# Designing a nanobody against a TfoX C-terminal domain-containing protein

Target, a TfoX C-terminal domain-containing protein from Bacillota: MTELTAMPNVGPVLAEHLKAIGINSHEDLVMMGTEEIFLKIRLQRDAGACLNMLYGIEGAYQHVRKTQLSPERKLQLKTFYQSLD

Starting nanobody: EVQLLESGGGLVQPGGSLRLSCAASGFTFSSSNMSWVRQAPGKGPEWVSGIFIMLPGGYYADSVKGRFTISRDNSKNTLYLQMNSLRAEDTAVYYCAKGSVKKVLKPGGYRGQGTLVTVSS

The predicted pose of the binder on its target:
Amino acid sequence: MTELTAMPNVGPVLAEHLKAIGINSHEDLVMMGTEEIFLKIRLQRDAGACLNMLYGIEGAYQHVRKTQLSPERKLQLKTFYQSLD
Amino acid sequence: EVQLLESGGGLVQPGGSLRLSCAASGFTFSSSNMSWVRQAPGKGPEWVSGIFIMLPGGYYADSVKGRFTISRDNSKNTLYLQMNSLRAEDTAVYYCAKGSVKKVLKPGGYRGQGTLVTVSS
Repeated sequence: MTELTAMPNVGPVLAEHLKAIGINSHEDLVMMGTEEIFLKIRLQRDAGACLNMLYGIEGAYQHVRKTQLSPERKLQLKTFYQSLD
Repeated sequence: EVQLLESGGGLVQPGGSLRLSCAASGFTFSSSNMSWVRQAPGKGPEWVSGIFIMLPGGYYADSVKGRFTISRDNSKNTLYLQMNSLRAEDTAVYYCAKGSVKKVLKPGGYRGQGTLVTVSS
């Protein structure tokens, strides 16, 4: 288990994407921020990255499972996701 | 109707600079995500840079980061790409595109006719 895969919602695929954009720790993830991380993954690694991945990244940010995200934060993230279309 | 017109391309030596412009009309420019895409001869299109209204600043492909700067002037409905330290591999037709992640590289997206940048000794 790597430092990245120890975070909630972060499996091997997401961990590889995170490394590729310069995220090697929770501190790096917090400094870049959820929305920017997702955008960079979508642009540079996986154009099909979905809303569920965006929620997963936010859960890693907060140290919670994505199912525990507040409705307000999920709405903000969904609005951001939809703005990318 | 959405119209995008790129200009500013030309022939330049390695290490040189160019500034591309994109005149936009037919949509609310200030509230739209905008990108630059390029297509080198014989290759598929490549996303180069973008401005995303819900995030601050500009975003860049690794291949151009530190050398290119995207900006916009909402009062003139114009998108810019400042290209410095140009290299032979930057040779391509550069397109201004409305939209972002899913549409700028696909047929049916909004982009202009393009402006040719040639970097050669």

The site is mostly helical. Target Leu39, Leu43, Phe80 and Leu84 offer a hydrophobic surface, bordered by charged and polar side chains. Numbering is sequential along each chain, and residues belong to the nanobody unless marked as the target's.

Every structure and outcome here reflects a computed view of the interface, not a laboratory measurement. Each design is compared with the parent sequence, meaning the best so far, and only improvements are carried forward.

## Design 1

Problem: Does V101W compromise predicted binding relative to the parent sequence?

Solution: No, it roughly matches it, so the parent stays. Val101 in CDR3 contacts target Arg42, Leu43 and Leu84, sharing a backbone hydrogen bond with the last. The bulky tryptophan only grazes target Leu43, and Met54 loses target Ser83. The contacts do not explain the tie.

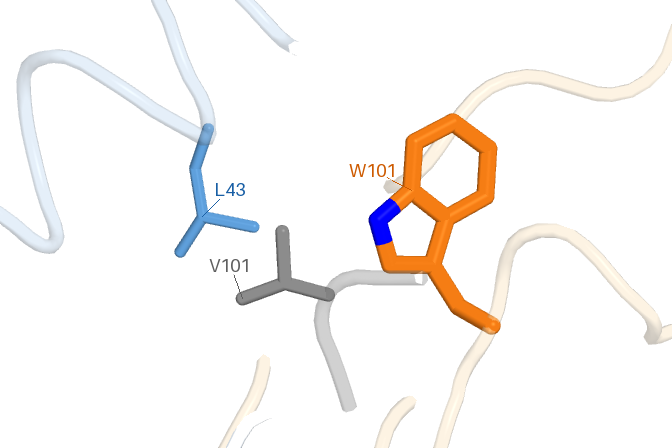
V101W is shown with the old binder laid onto the new pose, the old side chain gray, the new one orange and target Leu43 blue. Throughout, dashed lines are the polar contacts of just the one model drawn; the text counts only contacts that most of the models share.

## Design 2

Problem: Which is predicted to bind more tightly, the F52L/M54I variant or the parent sequence?

Solution: The parent. In its CDR2, Phe52 covers target Leu39 and Leu43, while Met54 lies against target Thr79, Phe80 and Ser83. The variant cannot be placed reliably. Both replacements are hydrophobic, so shape probably matters too.

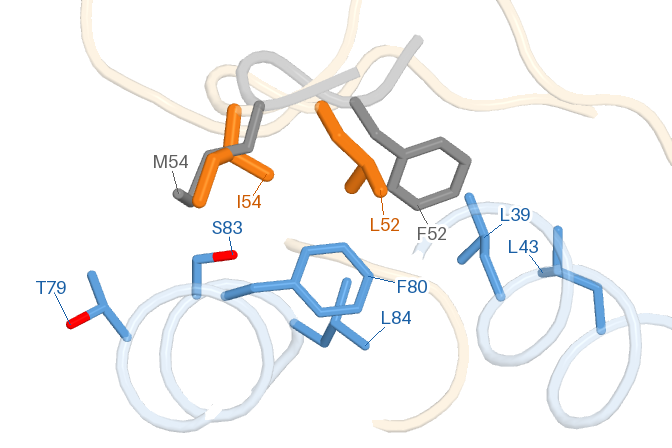
F52L and M54I appear with target Leu39, Leu43 and Phe80.

## Design 3

Problem: How is M54I/L55R expected to fare against the parent sequence?

Solution: Worse, and its placement is uncertain. Leu55 touches target Glu35, Leu39 and Phe80. Arginine's charge may suit this largely nonpolar spot poorly, but the branched Ile54 could equally be responsible.

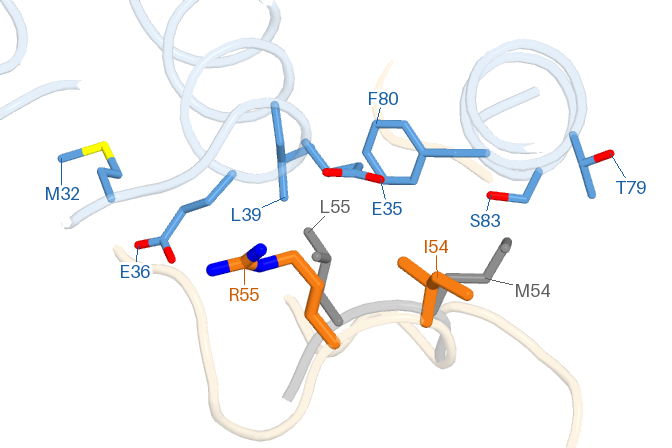
The M54I/L55R variant is laid onto the earlier pose, near target Glu35, Leu39 and Phe80.

## Design 4

Problem: Does N33S/F52W weaken predicted binding?

Solution: Yes, and no dependable arrangement emerges. Asn33 in CDR1 hydrogen-bonds to the backbone of target Ser83. Serine may fall short of it, or tryptophan may crowd the target leucines that Phe52 covers.

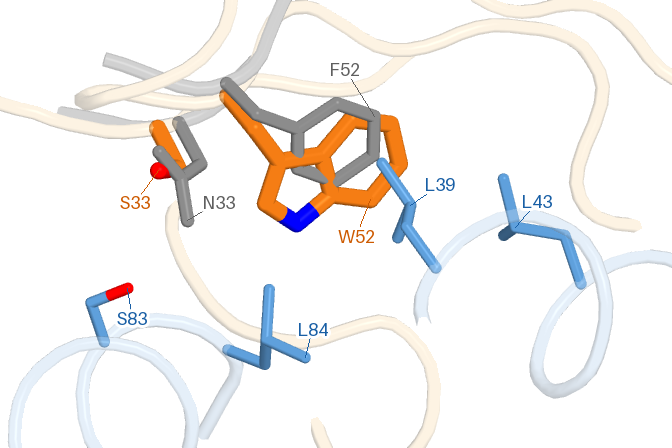
N33S and F52W appear with target Leu39, Leu43 and Ser83.

## Design 5

Problem: Compare Y59N/S100V with the parent sequence: which has the tighter modelled binding?

Solution: The parent does. Its Tyr59 rests against target Glu36 and Leu39, and Ser100 hydrogen-bonds to the backbone of target Leu84. Losing either the ring or the serine hydroxyl might explain why the variant finds no clear position.

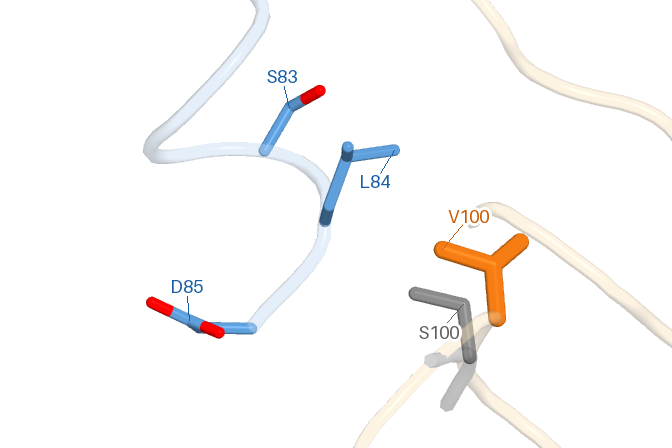
S100V is drawn beside target Ser83, Leu84 and Asp85.

## Design 6

Problem: How does M54F fare in the prediction?

Solution: It fares worse, with no trustworthy placement. Flexible methionine may follow the surface of target Thr79, Phe80 and Ser83 in a way that a rigid ring cannot.

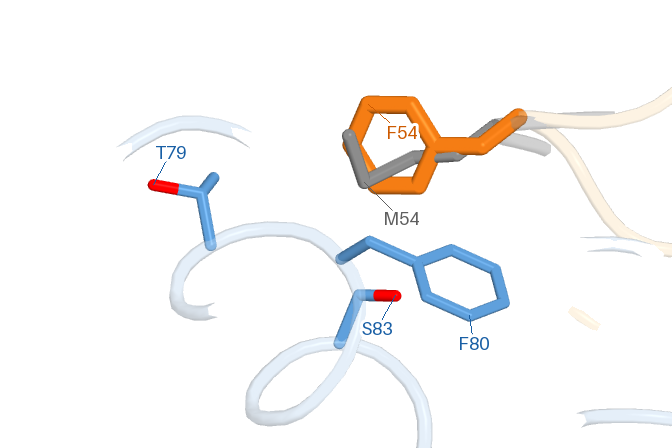
M54F appears with target Thr79, Phe80 and Ser83.

## Design 7

Problem: Does L55M/V101L compromise computed binding?

Solution: No, it is an improvement and becomes the parent sequence. Met55 keeps leucine's partners and adds target Glu36, while Tyr59 gains target Leu43. Leu101 touches only target Leu43, giving up valine's other contacts and backbone bond. Hydrophobic fit may be better overall, but this comparison credits neither substitution alone.

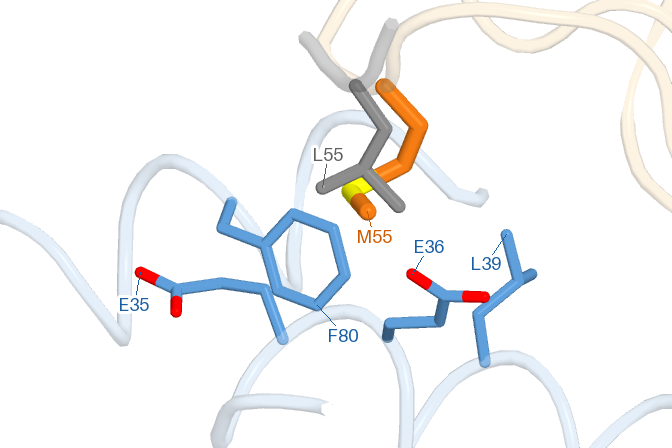
L55M is shown among target Glu35, Glu36, Leu39 and Phe80.

## Design 8

Problem: Which is expected to bind more tightly, the new parent sequence or its M54F variant?

Solution: The parent, by a wide margin. Replacing the methionine beside target Thr79, Phe80 and Ser83 again leaves the complex uncertain, reinforcing the inference that a ring fits poorly here.

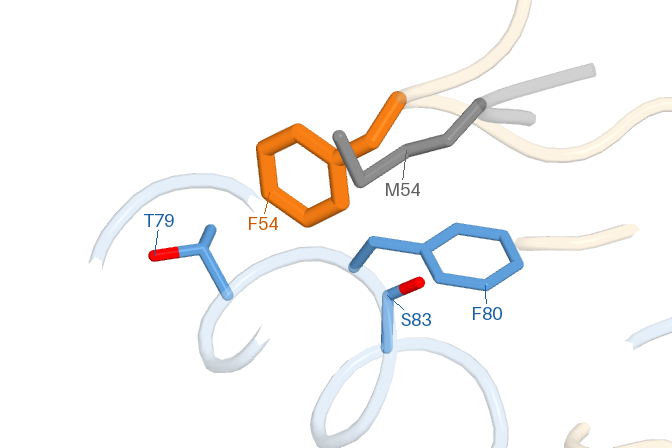
M54F is drawn against target Thr79, Phe80 and Ser83.

## Design 9

Problem: How is P107G predicted to fare?

Solution: Far better, and it joins the parent sequence. Neither proline nor glycine at this CDR3 position touches the target consistently. However, Leu101 gains the backbone hydrogen bond with target Leu84, and Leu105 now meets target Leu43 and Ala47. Proline restricts the backbone, so glycine may free the loop to settle onto the site.

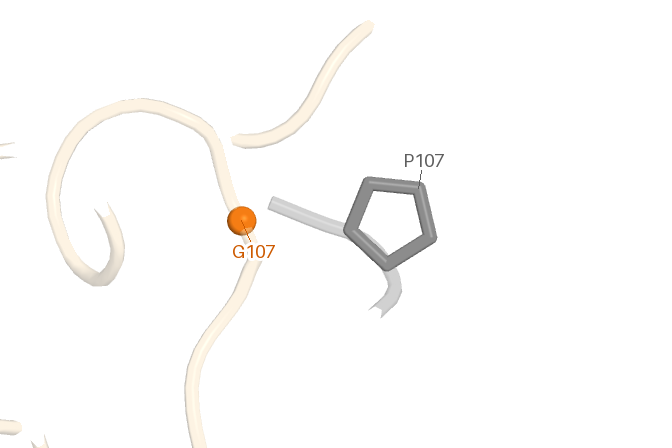
P107G is shown with the old binder laid onto the new pose and no target residue close enough to draw.

## Design 10

Problem: Does L101F impair modelled binding?

Solution: Yes, severely. In the current parent, Leu101 contacts target Arg42 and Leu43 and bonds to the backbone of target Leu84. Phenylalanine keeps only target Leu43, which Leu105 no longer reaches. The ring may shift the loop.

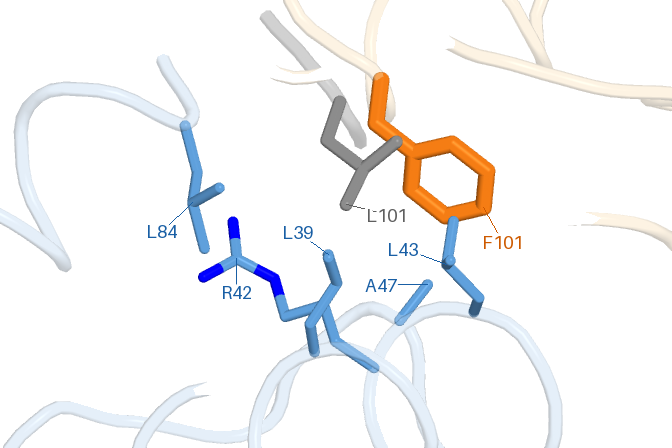
L101F appears with target Arg42, Leu43 and Leu84.

## Design 11

Problem: Which has the stronger predicted binding, F52I/M54L or the parent sequence?

Solution: The parent, by far, and the variant has no reliable position. These branched side chains may fail to reproduce the fit of Phe52 over target Leu39 and Leu43, of Met54 beside target Phe80, or both.

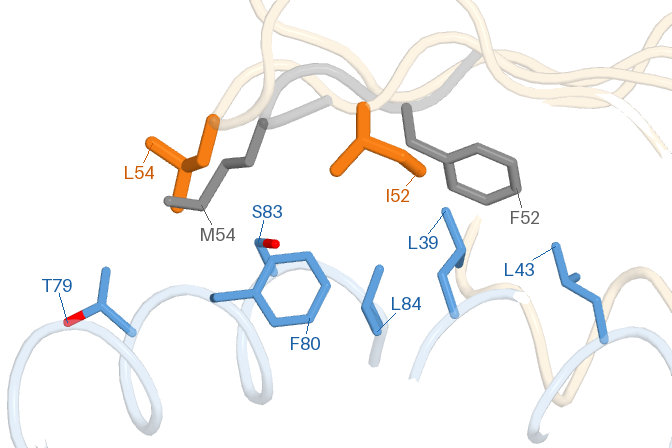
F52I and M54L are shown near target Leu39, Leu43 and Phe80.

## Design 12

Problem: How is the reversion M55L expected to fare?

Solution: About equally, so Met55 stays. Both side chains touch target Glu35 and Phe80. Leucine trades target Glu36 for target Leu39, and Tyr59 loses target Leu43. Either hydrophobic residue seems adequate.

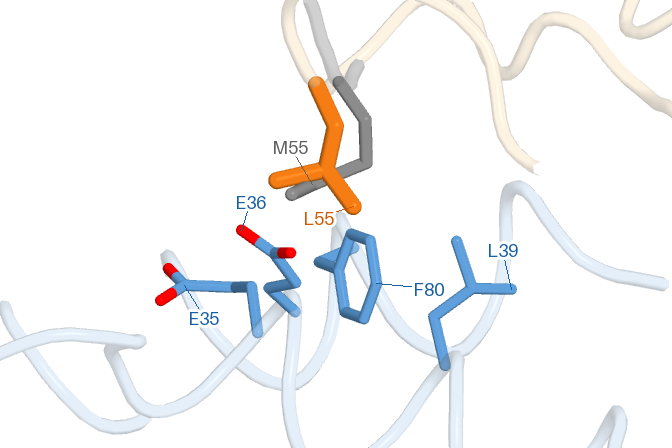
M55L is drawn with target Glu35, Glu36, Leu39 and Phe80.

## Design 13

Problem: Does Y59V/S100F compromise predicted binding?

Solution: Yes, greatly. Tyr59 spans target Glu36, Leu39, Lys40 and Leu43, whereas valine reaches only the first. Ser100 now lies by target Asp85, but phenylalanine meets target Leu43 and Leu84 instead. Phe52 and Leu105 lose target Leu43, and Leu101 loses its backbone bond. A new salt bridge between Asp62 and target Lys40 apparently cannot compensate.

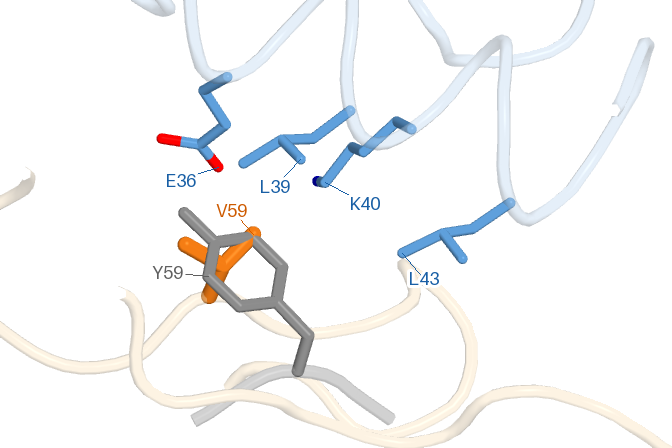
Y59V appears with target Glu36, Leu39, Lys40 and Leu43.

## Design 14

Problem: Compare M55I/L101F with the parent sequence: which is computed to bind more tightly?

Solution: The parent, by a large margin. Ile55 exchanges target Phe80 for target Leu39, and Phe101 again keeps only target Leu43. Phe52 and Leu105 lose that leucine, and Met54 loses target Ser83. Ser100 gains a hydrogen bond to the backbone of target Asp85, but Lys102 nears the like-charged target Arg42. Design 10 suggests that L101F could suffice for the decline.

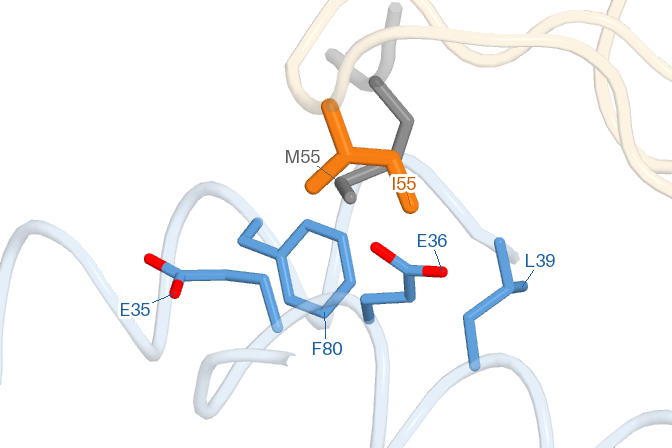
M55I is shown beside target Glu35, Glu36, Leu39 and Phe80.

## Design 15

Problem: How does F52V/S100Y fare when modelled?

Solution: Far worse, without a credible placement. Valine may be too small to cover target Leu39 and Leu43 as Phe52 does, or tyrosine too large to replace serine beside target Asp85.

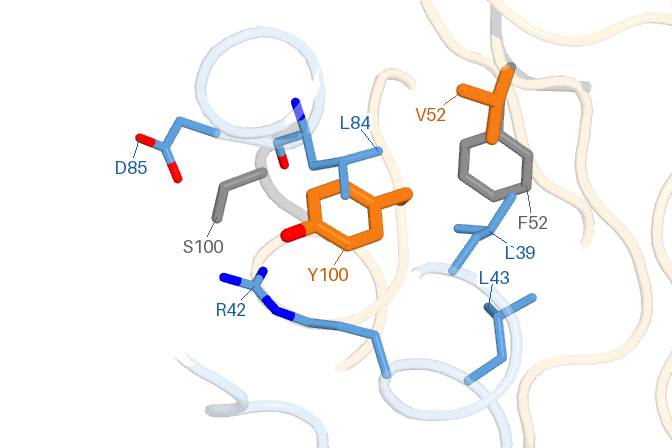
The F52V/S100Y variant is laid onto the earlier pose, near target Leu39, Leu43 and Asp85.

## Design 16

Problem: Does the reversion L101V weaken predicted binding?

Solution: Yes, greatly. Valine retains target Leu43 but loses target Arg42 and the backbone bond, while Leu105 leaves target Leu43 and Ala47. With Gly107 present, both a smaller and a larger residue fare poorly, suggesting that leucine's shape helps seat this loop.

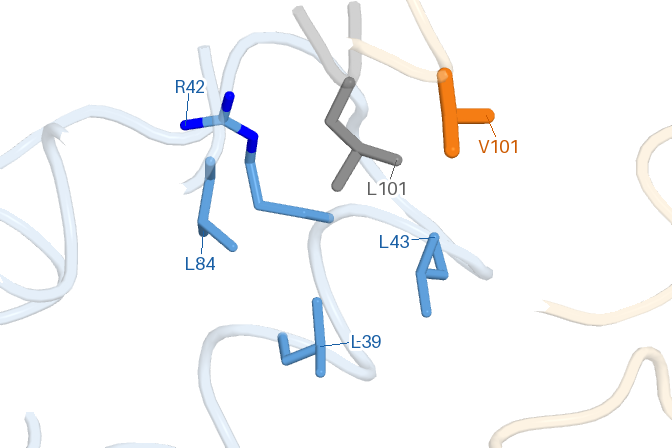
L101V appears with target Arg42, Leu43 and Leu84.

## What this target wants

The best design carries L55M, V101L and P107G. It is predicted to bind far better than the start, with a confidently modelled interface.

Final sequence: EVQLLESGGGLVQPGGSLRLSCAASGFTFSSSNMSWVRQAPGKGPEWVSGIFIMMPGGYYADSVKGRFTISRDNSKNTLYLQMNSLRAEDTAVYYCAKGSLKKVLKGGGYRGQGTLVTVSS

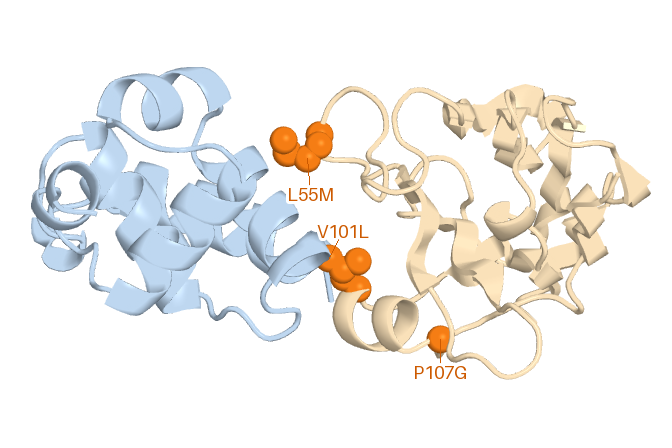
The final complex shows the target in pale blue, the binder in pale orange and the changed side chains as orange spheres.

The predictions favor surrounding target Leu43 with hydrophobic side chains: aromatic Trp47, Phe52 and Tyr59, plus Leu101 and Leu105. Near target Phe80, they favor methionine at 54 and either methionine or leucine at 55. Asn33 and the Leu101 backbone supply hydrogen bonds to the target's backbone, while Gly107 appears to help indirectly through loop flexibility.

They disfavor phenylalanine at 54 and, in the final loop, valine or phenylalanine at 101. They also lean toward keeping Asn33, Phe52, Tyr59 and the small Ser100, although these were changed only in paired substitutions, so their individual importance is less certain.